# Antibody Fv variants against a Eubacteriales NifU family protein

The target is a NifU family protein from Eubacteriales, possibly a single domain of it.

Target sequence: MTDKVSAVIERIRPLLQKEGKDLRLVDVNDQGIVLVRLEGDCKKCPVSAATLKLVVENLLTKEIEGINKVIGI

Starting Fv: VH: QVHLVQSGAEVKEPGSSVTVSCKASGGTFGNAYVSWVRQAPGQGLEWMGGIFPKDGMTTSAQRFQGRVTFTADESTTTVYMDLSSLRSDDTAVYYCARGPDDDDDDGSRIYSLYFESWGQGTLVTVSS VL: EIVMTQSPATLSLSSGERATLSCRASRSVNDLLAWYQQKPGQAPRLLIYDASNRATGFSARFAGSGSGTEFTLTISSLQSEDSAIYYCQQYKYFPPFTFGQGTKVEIK

This is the structural model for those sequences.
């Protein structure tokens, strides 16, 4: 599961990087919660909660069985 | 303002386990990352791991993996740290610490990583 | 993982003097750095977050500055209640979060 999650995240990263944002996979638990670390050059414009839900979480849940939520830290 | 109240001091035998509780009041506990940080006598601060109480997601420092478990009870706004296979160098004050409260209106999924609130600490003494 | 190095280990100054505490990160942590004050027998207390934002309840005598690898906590006009150990903490890299080893500030 972690390998599949990592692969999907790598496809999303270029889109974020165009805006000076990034994220990194930290872990996936047995309840389908995905923890990502929010990164980027822009100190005051991190990946938004809307982007996590509407882009990252939506794609992960559609492509990978058992994924339920994405949280950032 | 959120107050974190921890369970009382414990004296333990080597090889046993301890559970330390941390109860939050005054805020939304599940919207903050709660960490556990310990401090051996006369020493600095050491992060052990933590939990996202609403989601049940846990993280732990590598040196404690296999010995530490974090749980949460949202109904009582309490988190727990269980440390097993205790040894004398586990003698320390154990703090729970919580990031800033997420009081926004969108159910934020983004957590801050500095610790705005700290419990009073729980001394765990492992007899030698 | 990231090593946070604080200097000096102990800072002994007279009341009214300016205290300057340094914190160095082994890699850039941008401005994702906090400072904590810990008095004897007490839990740590958040003092500065995001390198320069003062936490509620601390006097403007406390100021944080720096970014990248070099950070400074300054206490203007040191007072007796400022005697404590001060820790820096980086939160760019996780896991683990890492703390500096502390700087003890004491009044002569």
């Amino acid at each position: 599961m972690t390998d599949k999650v990592s692969a999907v995240i790598e496809r999303i990263r270029p889109l974020l990087q165009k805006e000076g944002k990034d994220l990194r996979l930290v872990d996936v638990n047995d309840q389908g919660i995905v923890l990502v670390r929010l990164e980027g050059d822009c100190k005051k414009c991190p990946v938004s909660a809307a982007t996590l839900k509407l882009v990252v979480e939506n794609l992960l849940t559609k492509e990978i069985e058992g994924i339920n939520k994405v949280i950032g830290i | 303002q959120v107050h974190l109240v921890q369970s009382g001091a414990e004296v333990k035998e080597p090889g046993s386990s301890v559970t330390v509780s941390c109860k939050a009041s005054g805020g939304t506990f599940g919207n903050a990352y709660v960490s556990w940080v310990r401090q051996a006598p006369g020493q600095g601060l050491e992060w052990m791991g933590g939990i996202f109480p609403k989601d049940g997601m846990t993280t732990s420092a590598q040196r404690f993996q296999g010995r530490v478990t974090f749980t949460a009870d949202e109904s009582t706004t309490t988190v727990y740290m269980d440390l097993s296979s205790l040894r004398s160098d586990d003698t320390a004050v154990y703090y729970c610490a919580r990031g800033p409260d997420d009081d926004d209106d969108d159910g934020s999924r983004i957590y801050s990583l500095y610790f705005e609130s700290w419990g009073q600490g729980t001394l765990v003494t492992v007899s030698s | 993982e990231i090593v946070m190095t604080q200097s000096p280990a102990t800072l002994s100054l007279s009341s009214g003097e300016r205290a300057t505490l340094s914190c160095r990160a082994s890699r850039s942590v941008n401005d994702l750095l906090a400072w904590y004050q810990q008095k004897p027998g007490q839990a740590p207390r958040l003092l500065i977050y995001d390198a320069s934002n003062r936490a509620t309840g601390f006097s403007a005598r406390f100021a944080g500055s720096g970014s990248g690898t070099e950070f400074t906590l300054t206490i203007s006009s040191l007072q007796s209640e400022d005697s404590a150990i001060y820790y820096c903490q980086q939160y760019k890299y996780f896991p683990p979060f890492t703390f500096g080893q502390g700087t003890k500030v004491e009044i002569k």

The site spans strand residues between R24 and E39, the strand from K69 to I73, a loop carrying K43 and K44, and a helical stretch from S48 to K53. Antibody residues are prefixed H: (heavy) or L: (light) and numbered sequentially along each chain; target residues have no prefix.

All structures and binding outcomes here are computed, and none comes from an assay. Each variant is compared with its parent, the best design so far.

## 1. L:K92->Y

When L:K92->Y is introduced, the predicted complex is tighter. This CDR-L3 position keeps its backbone hydrogen bond to R37 and adds one to R24, while the tyrosine rests against E39 and hydrogen-bonds to it. These gains appear to outweigh lost contacts elsewhere with N29, K43 and I73. The variant becomes the parent.

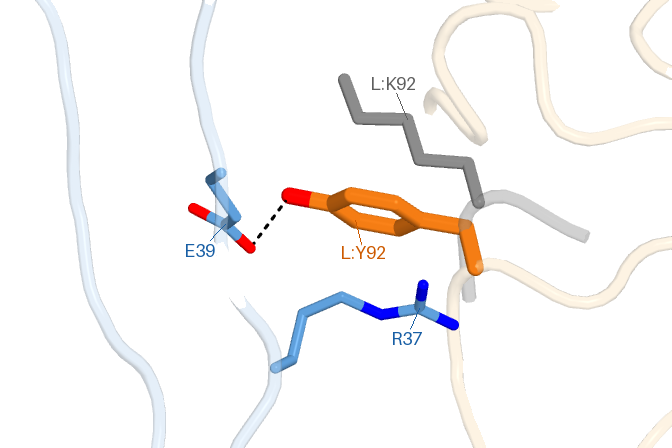
L:K92->Y beside R37 and E39, with the old side chain gray, the new one orange and target residues blue. In every panel, a dashed line is a polar contact in that particular model; the text counts only contacts that most of the models share.

## 2. H:L113->F

The modelled interaction of the H:L113->F variant loses strength against the parent. Either side chain meets I73 from CDR-H3, but H:F52 now loses I73 and L:Y92 its hydrogen bond to E39. The larger ring may displace its neighbors.

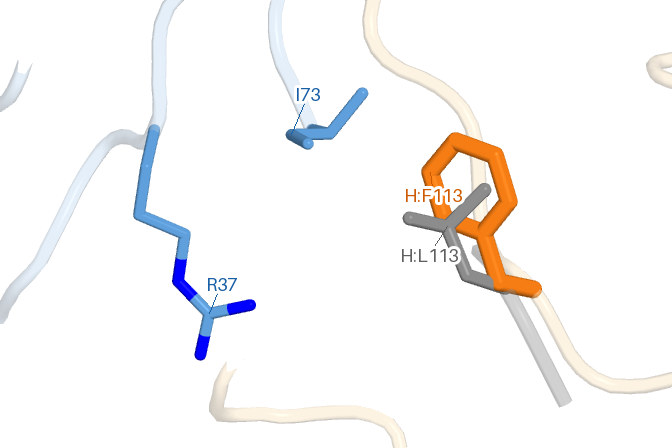
H:L113->F with R37 and I73.

## 3. L:P95->I

For L:P95->I, the computed result is a loss in binding. The CDR-L3 proline only grazes V26, and isoleucine makes no lasting contact, although L:F94 gains V26. Proline's rigidity may help shape the loop.

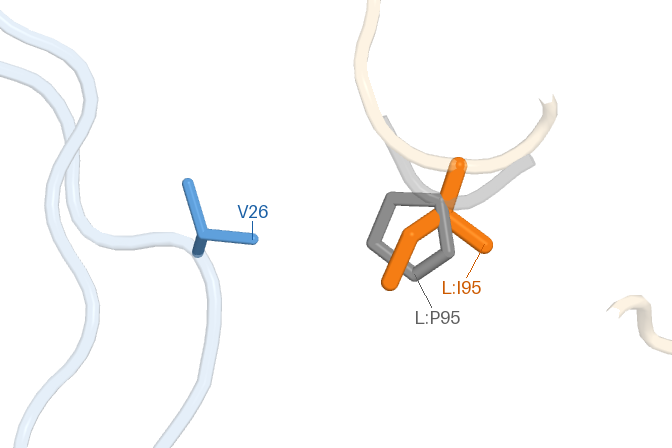
L:P95->I near V26.

## 4. H:Y111->N/H:L113->W

Under H:Y111->N/H:L113->W, the interface is expected to become far weaker. In the parent, H:Y111 lies against I71 and pairs backbones with G72, while H:L113 covers I73. The variant cannot be placed reliably, and the two CDR-H3 mutations' effects cannot be separated.

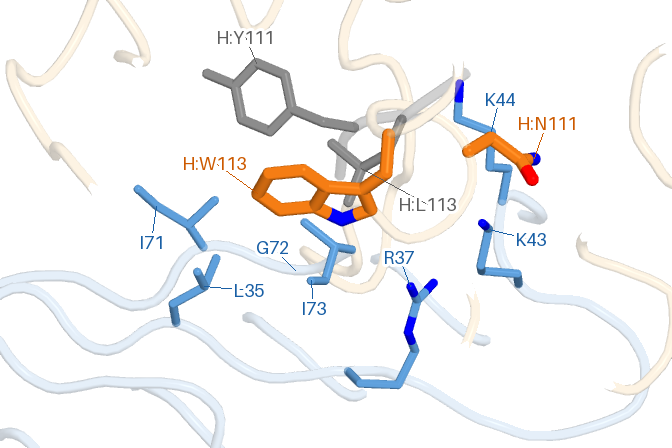
H:Y111->N/H:L113->W laid onto the parent's pose, near I71, G72 and I73.

## 5. H:D55->Y

For the H:D55->Y variant, predicted binding strength shrinks. This CDR-H2 position gives up its salt bridge to K69, keeps I71, and gains I33 and a backbone hydrogen bond to N29. H:I110 loses L38 and A49, suggesting that the ring shifts the antibody's seating.

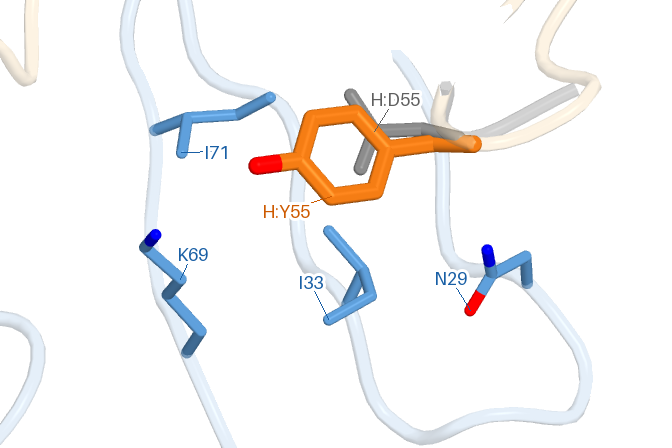
H:D55->Y with N29, I33, K69 and I71, the parent laid onto the new pose.

## 6. H:M57->D/H:S108->D

With H:M57->D/H:S108->D, the modelled complex is much looser, and no dependable pose emerges. The parent's CDR-H2 methionine touches D27, I33, L35 and I71, while its CDR-H3 serine brushes A49. A carboxylate probably suits neither the hydrophobic patch nor neighboring D27, but either mutation could be responsible.

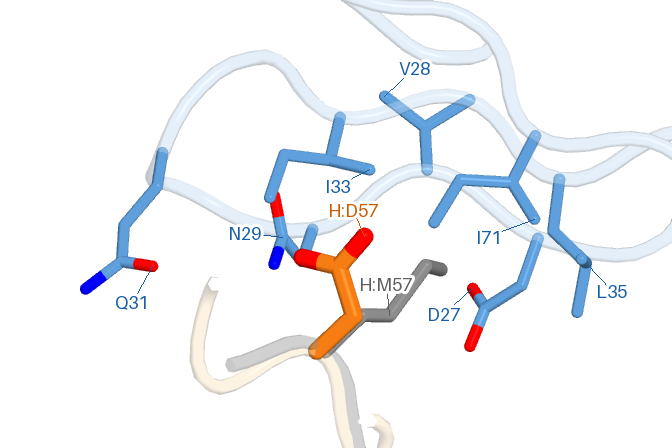
H:M57->D laid onto the parent's pose, near D27, I33, L35 and I71.

## 7. H:Y111->L

The H:Y111->L variant's predicted interaction loses a great deal of strength. With no trustworthy pose, its contacts are unknown, but hydrophobicity alone seems unable to replace the flat ring against I71.

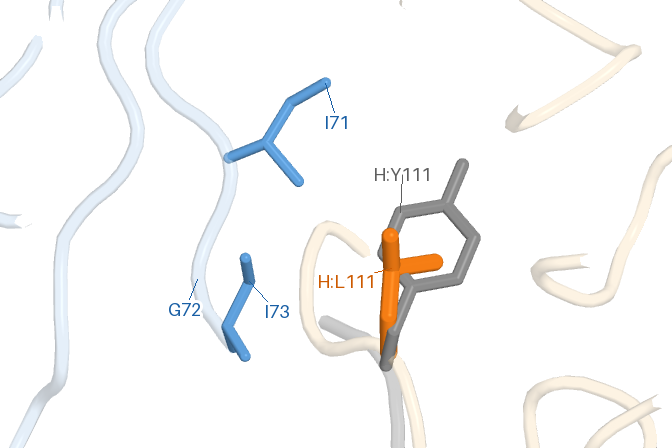
H:Y111->L with I71, G72 and I73.

## 8. H:F52->M

Computed binding for H:F52->M shows a large loss. The CDR-H2 phenylalanine spans L35, I71 and I73, whereas methionine misses I73. H:Y33 picks up that residue, but L:Y92 loses its hydrogen bond to E39. A rigid ring probably fills this patch better than a flexible chain.

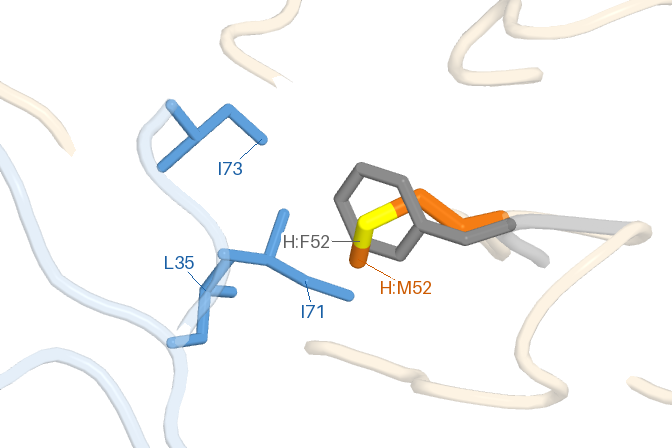
H:F52->M with L35, I71 and I73.

## 9. H:D55->T

Under H:D55->T, the predicted interface is about as strong as before. Threonine exchanges the K69 salt bridge and I71 contact for I33, so the bridge appears replaceable. The parent is retained.

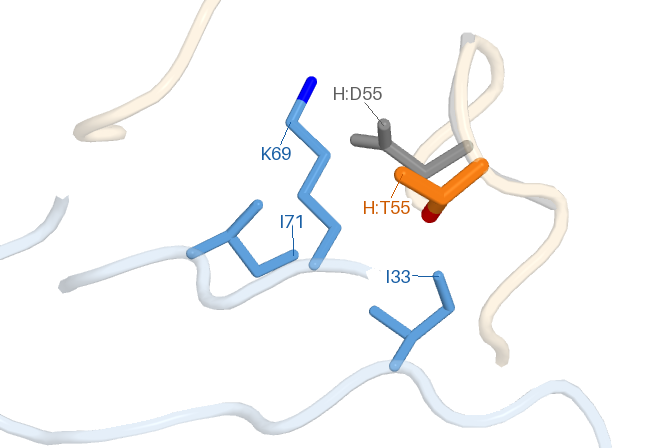
H:D55->T with I33, K69 and I71.

## 10. H:Y111->H

For H:Y111->H, modelled binding strength falls. Histidine keeps the backbone pairing with G72 but loses I71, and the backbone hydrogen bonds from H:R109 to G72 and L:Y91 to R37 disappear. A smaller, polar ring seems to preserve the pose better than leucine without matching tyrosine.

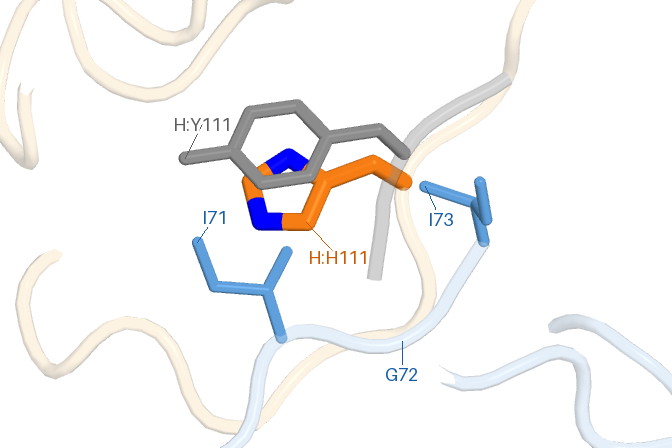
H:Y111->H with I71, G72 and I73.

## 11. H:S108->W

When H:S108->W is introduced, the computed complex is weaker. Tryptophan reaches L23, V36, A49, L52, K53 and G72, far beyond serine. However, H:I110 loses L38 and S48, and H:R109 its bond to G72, so the bulk probably crowds out useful contacts.

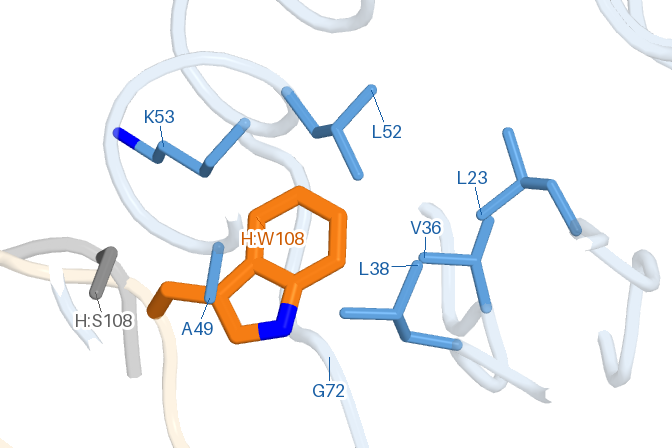
H:S108->W with L23, V36, A49, L52, K53 and G72.

## 12. H:D55->N

The H:D55->N variant's interaction is predicted to lose strength. Like threonine, asparagine trades K69 and I71 for I33, so the missing charge is an incomplete explanation. As with tyrosine, H:I110 leaves A49 and touches K43, a shift that may account for the loss.

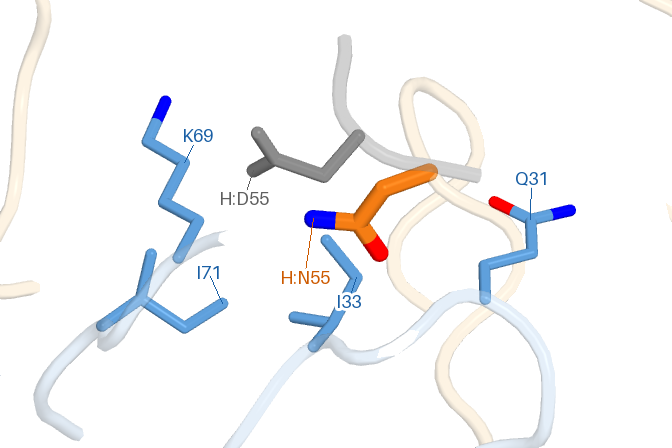
H:D55->N with I33, K69 and I71.

## 13. H:S108->I

Modelled binding for H:S108->I is roughly at parity with the parent. Isoleucine replaces a glancing touch on A49 with packing against L52, K53, E57 and V70. Why this brings no gain is unclear, and the mutation is not kept.

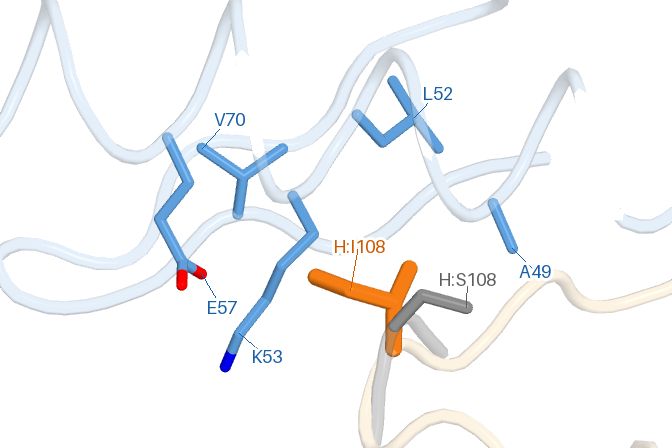
H:S108->I with A49, L52, K53, E57 and V70.

## 14. H:M57->F/H:R109->E

Under H:M57->F/H:R109->E, the interface is expected to become stronger. Phenylalanine keeps D27, I33 and L35 and exchanges I71 for N29. In CDR-H3, glutamate turns a like-charge encounter with K69 into a salt bridge while preserving the backbone bond to G72. Either change could supply the gain, and both pass into the new parent.

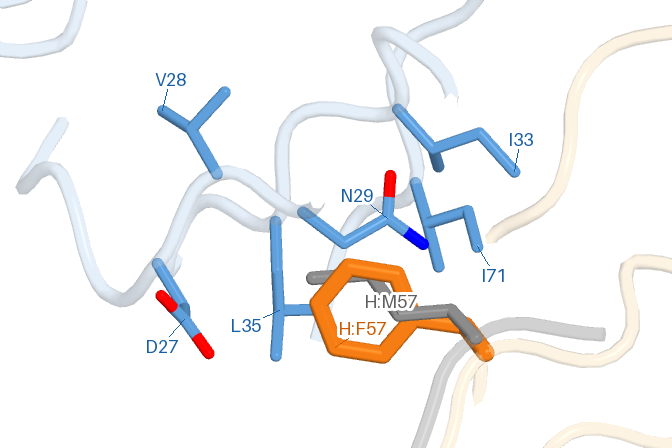
H:M57->F with D27, N29, I33, L35 and I71.

## 15. H:D106->Q/H:Y111->H

For H:D106->Q/H:Y111->H, predicted binding strength declines. Glutamine loses the CDR-H3 aspartate's faint contact with A49 and K53, and histidine again keeps G72 but not I71. H:F52 also loses I73, and H:I110 loses L52. Histidine was unfavorable alone, so the role of H:D106 remains open.

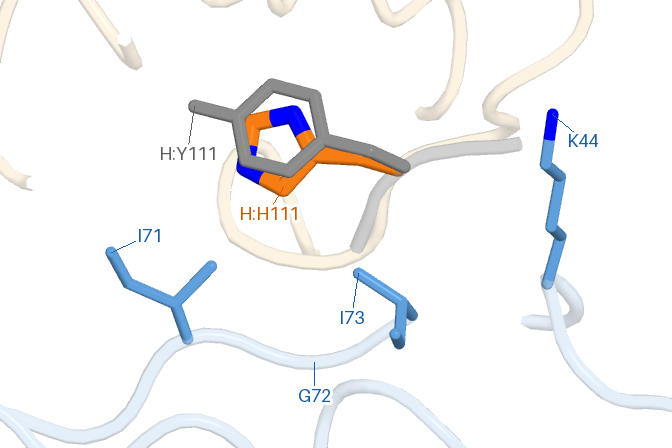
H:Y111->H with K44, I71, G72 and I73.

## 16. L:F97->L

With L:F97->L, the modelled complex is tighter. Neither side chain at this CDR-L3 position makes persistent contact with the target, so contacts do not explain the gain. An indirect effect on loop or chain packing is possible. This variant becomes the parent.

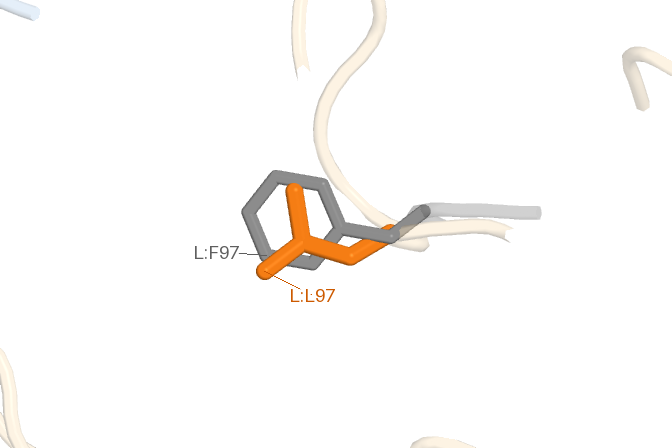
L:F97->L, with no target residue near enough to draw.

## 17. H:S108->I/L:P95->W

The computed interaction of H:S108->I/L:P95->W loses strength. Isoleucine adds a backbone bond to A49 and contacts L52, K53, E57, V70 and I71, while tryptophan settles against V26. H:I110 loses L52. Isoleucine alone was neutral in an earlier parent, which casts suspicion on removing the proline without proving it responsible.

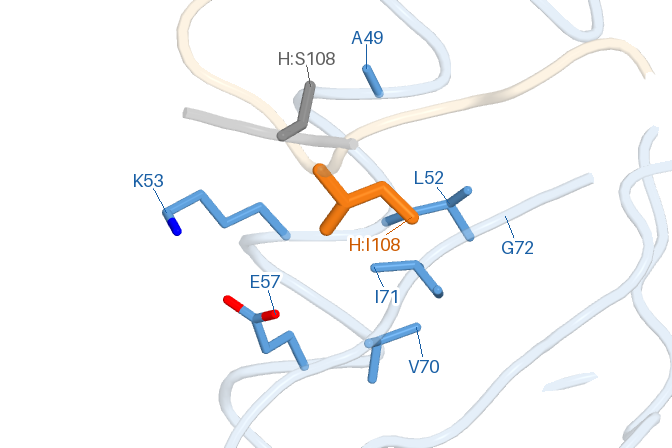
H:S108->I with A49, L52, K53, E57, V70 and I71.

## 18. H:E109->W

For H:E109->W, the predicted result is a large loss in binding. Tryptophan keeps the G72 backbone bond and reaches V36, L38, A49, K53 and I71, but forfeits the K69 salt bridge. H:F52 loses L35, H:S108 loses A49 and H:I110 loses L52. Lost charge pairing and crowding probably both contribute.

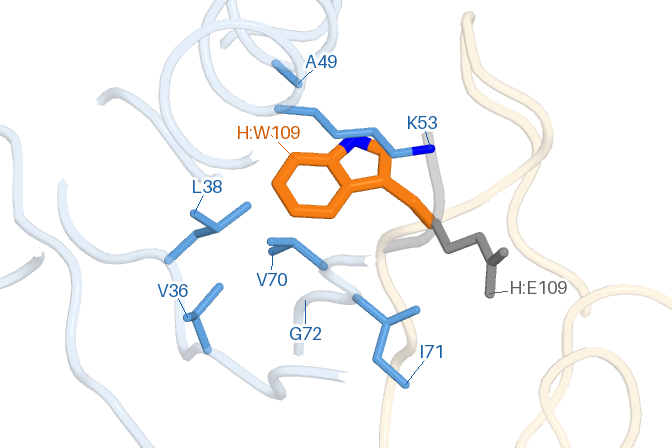
H:E109->W with V36, L38, A49, K53, I71 and G72.

## The final design

The best design carries L:K92->Y/H:M57->F/H:R109->E/L:F97->L. It is predicted to bind far better than the starting Fv, with moderate confidence in the modelled interface.

Final Fv: VH: QVHLVQSGAEVKEPGSSVTVSCKASGGTFGNAYVSWVRQAPGQGLEWMGGIFPKDGFTTSAQRFQGRVTFTADESTTTVYMDLSSLRSDDTAVYYCARGPDDDDDDGSEIYSLYFESWGQGTLVTVSS VL: EIVMTQSPATLSLSSGERATLSCRASRSVNDLLAWYQQKPGQAPRLLIYDASNRATGFSARFAGSGSGTEFTLTISSLQSEDSAIYYCQQYYYFPPLTFGQGTKVEIK

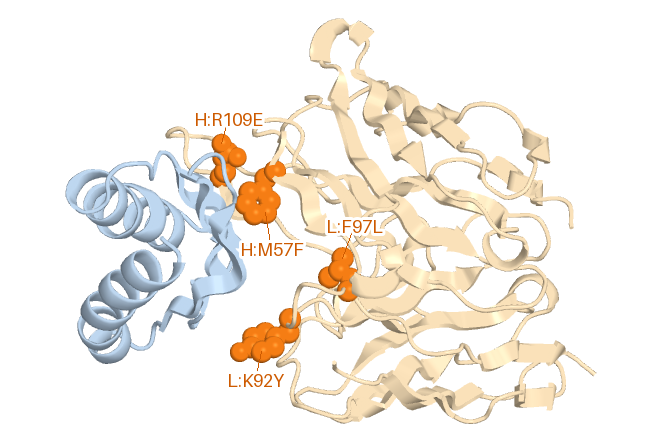
The whole final complex, with the target pale blue, the antibody pale orange and side chains that differ from the start as orange spheres.

## What the target wants

The predictions favor aromatic cover over the hydrophobic strand surface: H:F52 across L35, I71 and I73, and H:Y111 against I71, with H:L113 and L:F94 also meeting I73. CDR-H3 pairs its backbone with G72 through H:E109 and H:Y111, while the aliphatic H:I110 fits against L38 and the helix.

They also favor phenylalanine at H:57 together with glutamate at H:109, facing K69. H:55 accepts aspartate or threonine. In the light chain, tyrosine at L:92 engages R37 and E39, proline is preferred at L:95, and leucine at L:97 helps without touching the target.

The predictions argue against replacing H:F52 or H:Y111 with the smaller side chains tried, putting tyrosine or asparagine at H:55, or adding large rings at H:108, H:109 or H:113. Extra contacts are a poor guide here when they come at the cost of those already made by H:F52 and H:I110.